User: The target is the tail terminator.

Target sequence: MITYPAWWRGGSPDAERTVKDLFTFAENTAAAGLSGVDVRSWLPTPKAAGEWLDQGNGYLRVYRVGGQINRDRRPWVDQTRIQIAAWCANRDDSWDLIEYVREMLWAFEDGGTVHRSETTRSGLNTTFIKVQGELLGPQLIPEQILDDKLVPVTFEIHTDRPKSLPDYRELLELDR

Starting nanobody, numbered sequentially along the chain: EVQLVESGGGLVQAGGSLRLSCVASGIDLEYHSMAWYRQPPGNERDWVATITRVGTVYADSVKGRFTVSRDNAKNTLYLQMNSLEPEDTATYYCWDEDDRIWGQGTLVTVSS

Modelled complex:
């Protein structure tokens, strides 16, 4: 089991988990009316996927594919790259689902609050995000065995380092 | 710390019923996709059923006989197994699809 010093309160928010909460946690408006969609970071086994899709349901895979902290600003901005992929039984349903995702994410162009299903390490029940850009629009990934039924999009999503975090420079005694 | 603990396995005669439980800690079960798998003696783990926030699916071999459910207030996942057959003999595992964590398993033996 990994343990941390008692003063550790986390760092930049987990953008991958935040996007999952946006589409699953009913306190968020985008999640409250969304049904028949299983949102996860890992695709299921072929048997489970087949049964789910045969019922007319779909998946969203939410996956962080990169990003970095922008250190030119204070507080630092975590410029995350998040892939969201829709997987439904047919091409049209997958494209409709990814369009929902795109519209809901672009609504955060000027920033907004996502309710979190679990309290963060910094003690917060919300995470503020700003959607900065659509880095790669909906497309087929050439090496996907699921053909035109898995439709990813990649967004740049910014989070701010929480202002309530302790001064870790002071805790490490770096100015002594 | 995330933990999954199964219980409720045992010996049962063919045609009988059992209810398995999986108690979760360290997660809010309501917002995770959860599954039951089983491993027959000498065989690989095989998918049994999945429950998500918005629905359930079952393997063909258990449809109509098994029901997966959860009690969010108790943070517990259930598998109700009816009309048990000797082929259902296996160690049953709960699985958290989101965190990729297995429980320790509970043995079910169905005698003829």

Expert: All structures here are computed, so every effect on binding is a prediction rather than a measurement.

User: What do I27L and H32Y do in the nanobody's CDR1?

Expert: The design ranks lower than the start, which remains the working design. The edits rearrange a hydrophobic side chain and enlarge an aromatic one. Neither version settles into a reliable pose, so contacts cannot explain the drop.

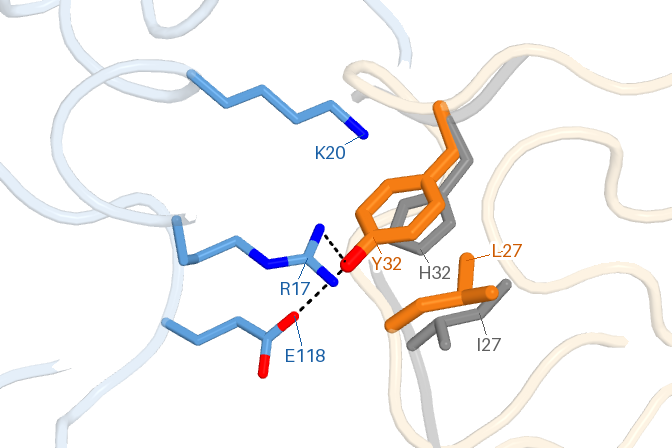
I27L and H32Y are shown with target R17, K20 and E118, with old side chains gray, new ones orange and target residues blue. Only one of the repeated predictions is pictured each time, with dashes for its possible hydrogen bonds; the text follows the consensus of the predictions, so the two can differ.

User: What about S33H in CDR1 with R53K in CDR2?

Expert: The predicted effect is negative, and both are dropped. A small hydroxyl gives way to a ring, while position 53 keeps its charge with fewer hydrogen-bond donors. The nanobody's placement stays uncertain.

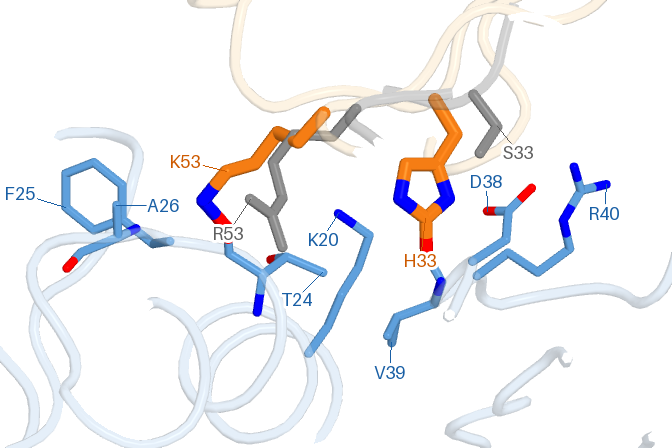
S33H and R53K are shown with target K20, T24, F25, D38 and R40.

User: And H32Y paired with Y58F in CDR2?

Expert: This pair is predicted to diminish binding, so the start stays. Y58F removes only a hydroxyl, but without a dependable pose I cannot assign the loss to either edit.

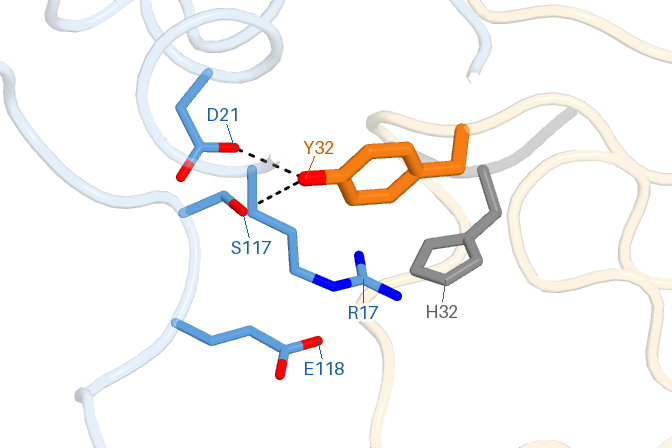
H32Y is shown with target R17, D21, S117 and E118.

User: How does T52L in CDR2 fare with D98G in CDR3?

Expert: It ranks lower and is set aside. The edits remove a hydroxyl and a negative charge, and glycine may loosen the loop, but there is still no trustworthy interface to interpret.

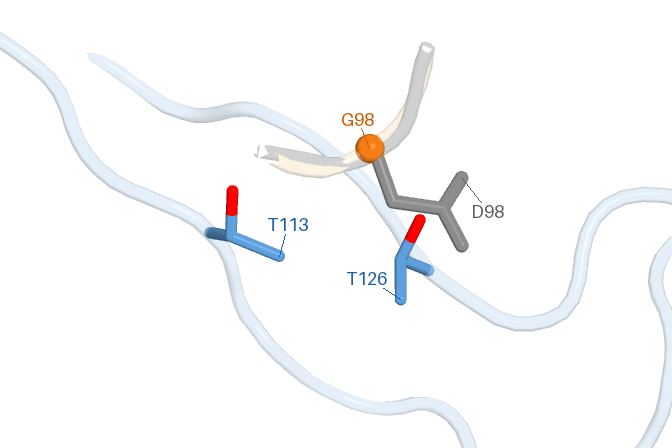
D98G is shown with target T113 and T126, with the old binder laid onto the new pose.

User: What happens with D28R in CDR1 and E97D in CDR3?

Expert: They are predicted to stabilize the complex, and this becomes the working design. A defined pose now appears. Binder R28 hydrogen-bonds to the backbone of target S117, while binder D97 rests against target R40 and forms a salt bridge. Swapping an acid for a long, positive side chain plausibly suits the loop carrying target E118, although the two edits share the credit.

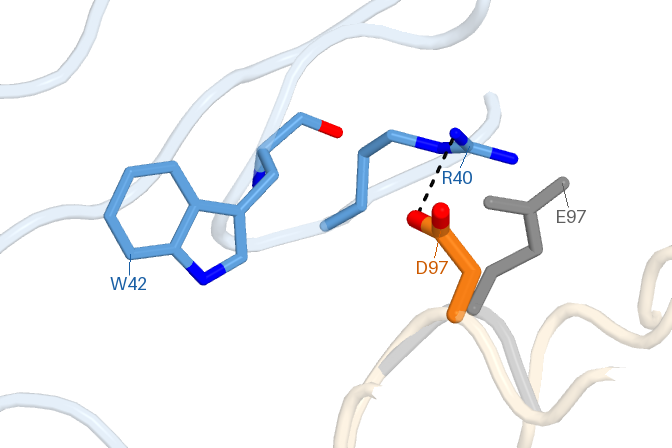
E97D is shown with target R40 and W42.

User: From there, what about T52K with R100S in CDR3?

Expert: The pair is predicted to be severely damaging and is discarded. Binder T52 lies against target D38, and binder R100 against target W42; after the edits, the pose is no longer reliable. Lysine might seem a match for D38, but could be too long here, and serine cannot cover a tryptophan ring as arginine can.

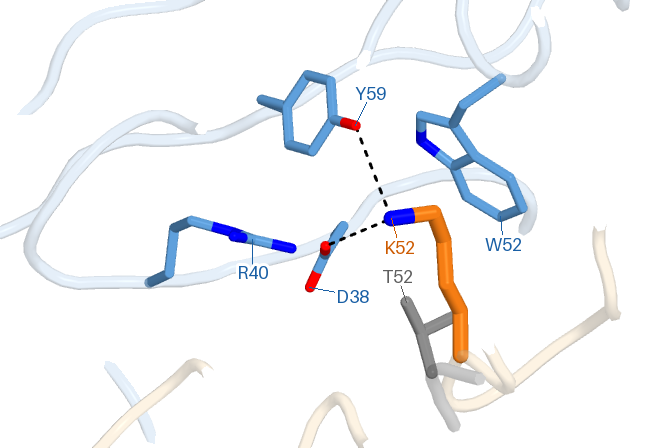
T52K is shown with target D38, R40, W52 and Y59.

User: Suppose those positions become hydrophobic, with T52I and R100M?

Expert: That design ranks far lower, so the working design stands. The contacts with target D38 and W42 again give way to an uncertain pose. Isoleucine offers no hydroxyl to the acidic D38, and methionine keeps length but lacks arginine's flat, charged tip. Either could matter.

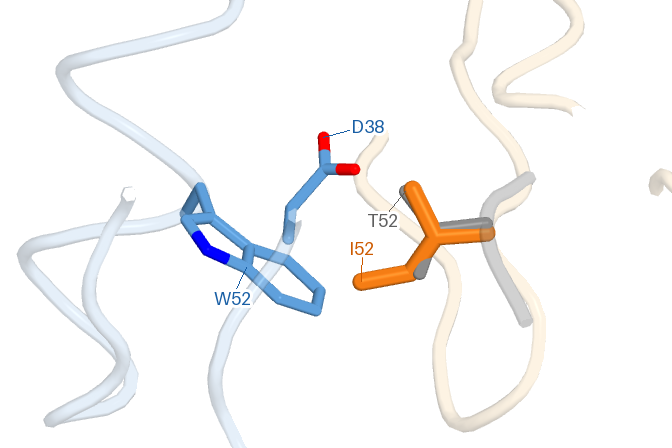
T52I is shown with target D38 and W52, with the variant laid onto the earlier design's pose.

User: What do S33Y and V54N in CDR2 do?

Expert: They are predicted to destabilize the complex strongly, and neither is kept. Binder S33 hydrogen-bonds to target D38, and binder V54 fits against target G36 and W52. The variant has no clear placement. Tyrosine may crowd the first site, or polar asparagine may suit the second poorly.

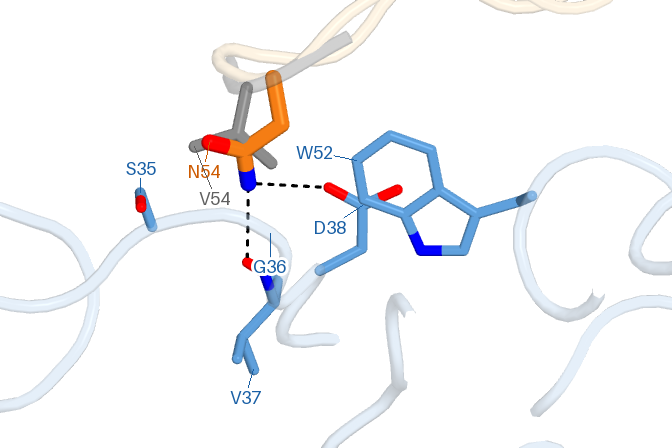
V54N is shown with target S35, G36, V37, D38 and W52.

User: How about R28D together with T52I?

Expert: The predicted effect is sharply negative, leaving the working design unchanged. Binder R28's bond to the target S117 backbone and binder T52's contact with target D38 disappear along with the pose. This fits a role for R28, but T52I also appears in an earlier large drop, so the cause remains open.

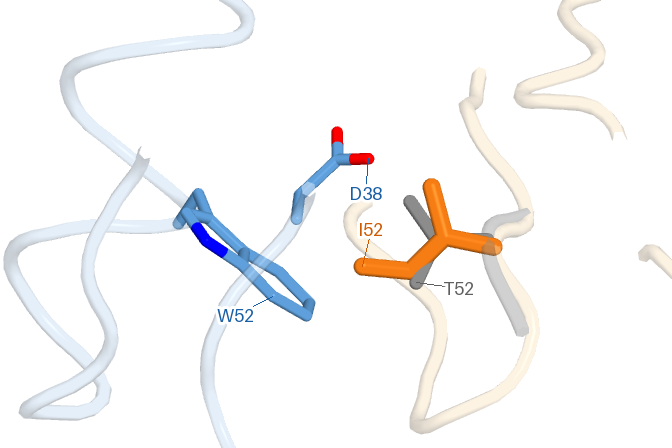
T52I is shown with target D38 and W52, with the variant laid onto the earlier design's pose.

User: And G55I in CDR2 with R100I?

Expert: Binding is predicted to diminish, so both are left out. Binder G55 only grazes target W52, whereas binder R100 leans on target W42, and the variant cannot be placed reliably. Every replacement of R100 so far accompanies a loss, which suggests that it matters, though it never changes alone.

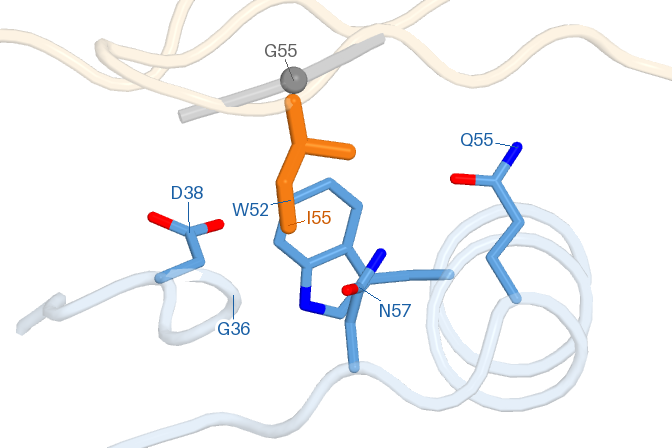
G55I is shown with target G36, D38, W52 and Q55, with the variant laid onto the earlier design's pose.

User: What is the effect of S33A with D97E?

Expert: These are predicted to be tolerated, with little change in rank, and are not carried forward. Binder A33 loses the hydrogen bond to target D38 and only brushes D38 and R40, while binder E97 keeps the salt bridge to target R40. Elsewhere, the binder Y31 backbone gains a hydrogen bond to target K20, and binder V54 leaves target G36. The serine's bond therefore looks dispensable in this setting.

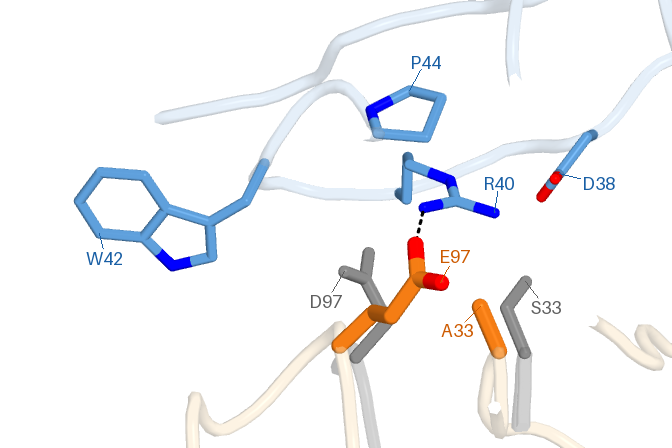
D97E and S33A are shown with target D38, R40, W42 and P44.

User: And G55V with D97E?

Expert: The design ranks about level, so the working design stays. Binder V55 now presses against target D38 and W52, and binder E97 bridges to target R40 while reaching W42. Binder H32 gains a hydrogen bond to target E118, and binder T52 bonds to target D38 and touches R40. In exchange, binder S33 loses its bond to target D38, binder Y37 its contact with target T45, and binder D46 its salt bridge to target K47. The gains and losses may cancel.

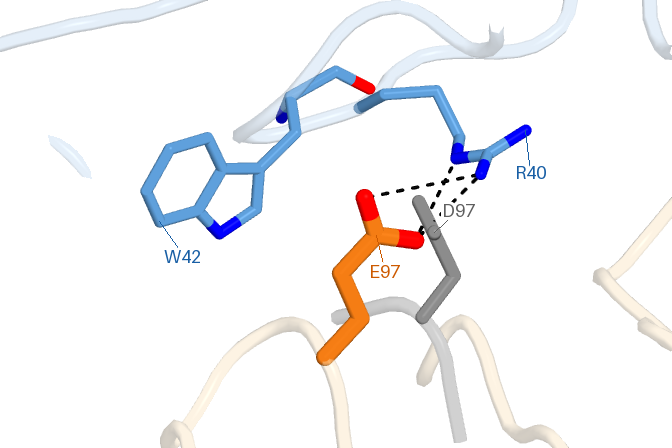
D97E is shown with target R40 and W42.

User: What about Y31L in CDR1 and V57I in CDR2?

Expert: They are predicted to be very damaging and are dropped. Binder Y31 lies against target F25 and S117, and binder V57 against target E51 and W52; the edited nanobody has no settled pose. Leucine may miss the aromatic contact with F25, or isoleucine may be too bulky beside the target's helix.

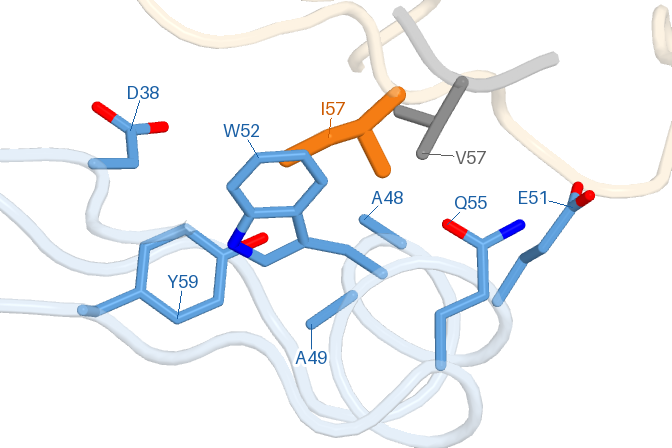
V57I is shown with target D38, A48, E51, W52 and Q55.

User: How does D97E do alongside D98W?

Expert: The pair is predicted to boost binding and becomes the working design. Binder E97 preserves the contact and salt bridge with target R40. Binder D98's salt bridge to target K20 is lost, but W98 lies against target K20 and T24 and hydrogen-bonds to the backbone of target V39. Tryptophan offers both a broad surface and an NH donor, which may outweigh an exposed charge pair. D97E also appears in two level designs, hinting at W98, though no design isolates it.

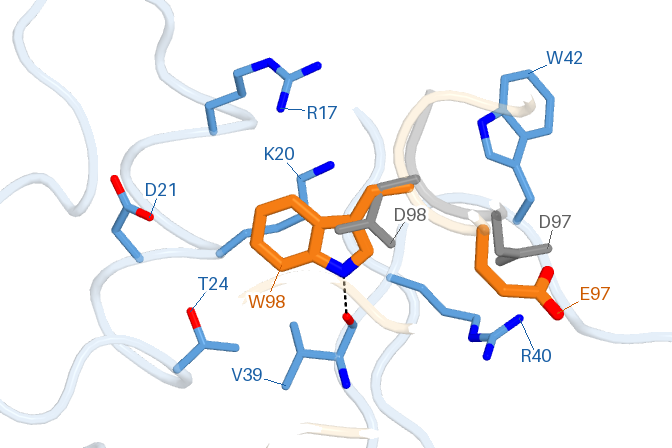
D98W and D97E are shown with target R17, K20, T24, V39, R40 and W42.

User: What happens with V57A and Y58F?

Expert: They are predicted to be advantageous, and both join the working design. Binder V57's close contact with target E51 and W52 becomes a light touch from A57 on E51, W52 and Q55. Binder F58, like the tyrosine, just skims target E51. The binder T56 backbone gains a hydrogen bond to target Q55. A smaller residue at 57 may let the loop settle closer, but the two contributions cannot be separated.

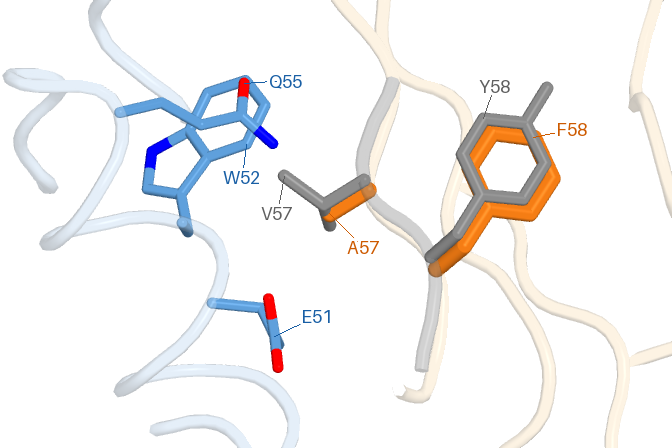
V57A and Y58F are shown with target E51, W52 and Q55.

User: Which design is best overall?

Expert: This last one, which ranks far higher than the start and has a moderately confident predicted interface. It carries D28R, V57A, Y58F and D98W, with position 97 back at glutamate.

Its sequence is: EVQLVESGGGLVQAGGSLRLSCVASGIRLEYHSMAWYRQPPGNERDWVATITRVGTAFADSVKGRFTVSRDNAKNTLYLQMNSLEPEDTATYYCWDEWDRIWGQGTLVTVSS

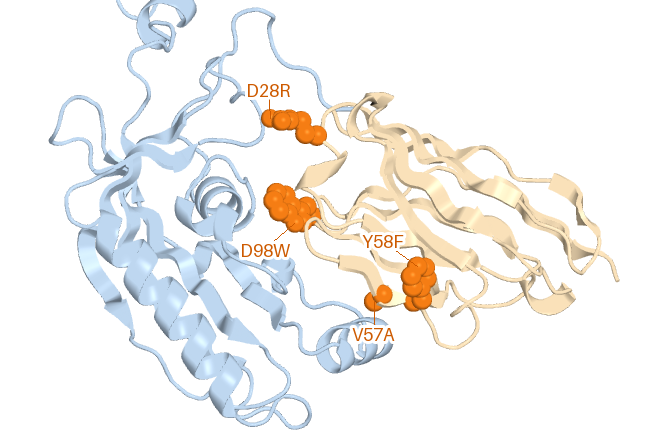
The final complex is shown with the target pale blue, the binder pale orange and side chains that differ from the start as orange spheres.

User: What does this target want from a binder?

Expert: In CDR3, the predictions favor an acid at 97, of either length, facing target R40, and tryptophan at 98 against target K20, T24 and R40. Binder D99 pairs with target R17, and binder R100 covers target W42.

In CDR1, they favor arginine at 28 by target S117 and E118, an aromatic at 31 against target F25, and a small residue at 33 near target D38. In CDR2, they favor compact side chains at 52, 54 and 57 around target W52, with binder R53 bonding to the backbone of target T24 and L34.

The framework takes part too, though no edit tests it. Binder D46 and K63 pair with target K47 and E51 respectively, binder W47 lies along that helix, and binder D60 sits close to the like-charged target E51.

The predictions argue against enlarging binder S33 or T52, replacing Y31 or R100, making V54 polar, adding bulk at 57 or returning an acid to 28. Each of these cautions rests on paired edits, so none is established for one position alone.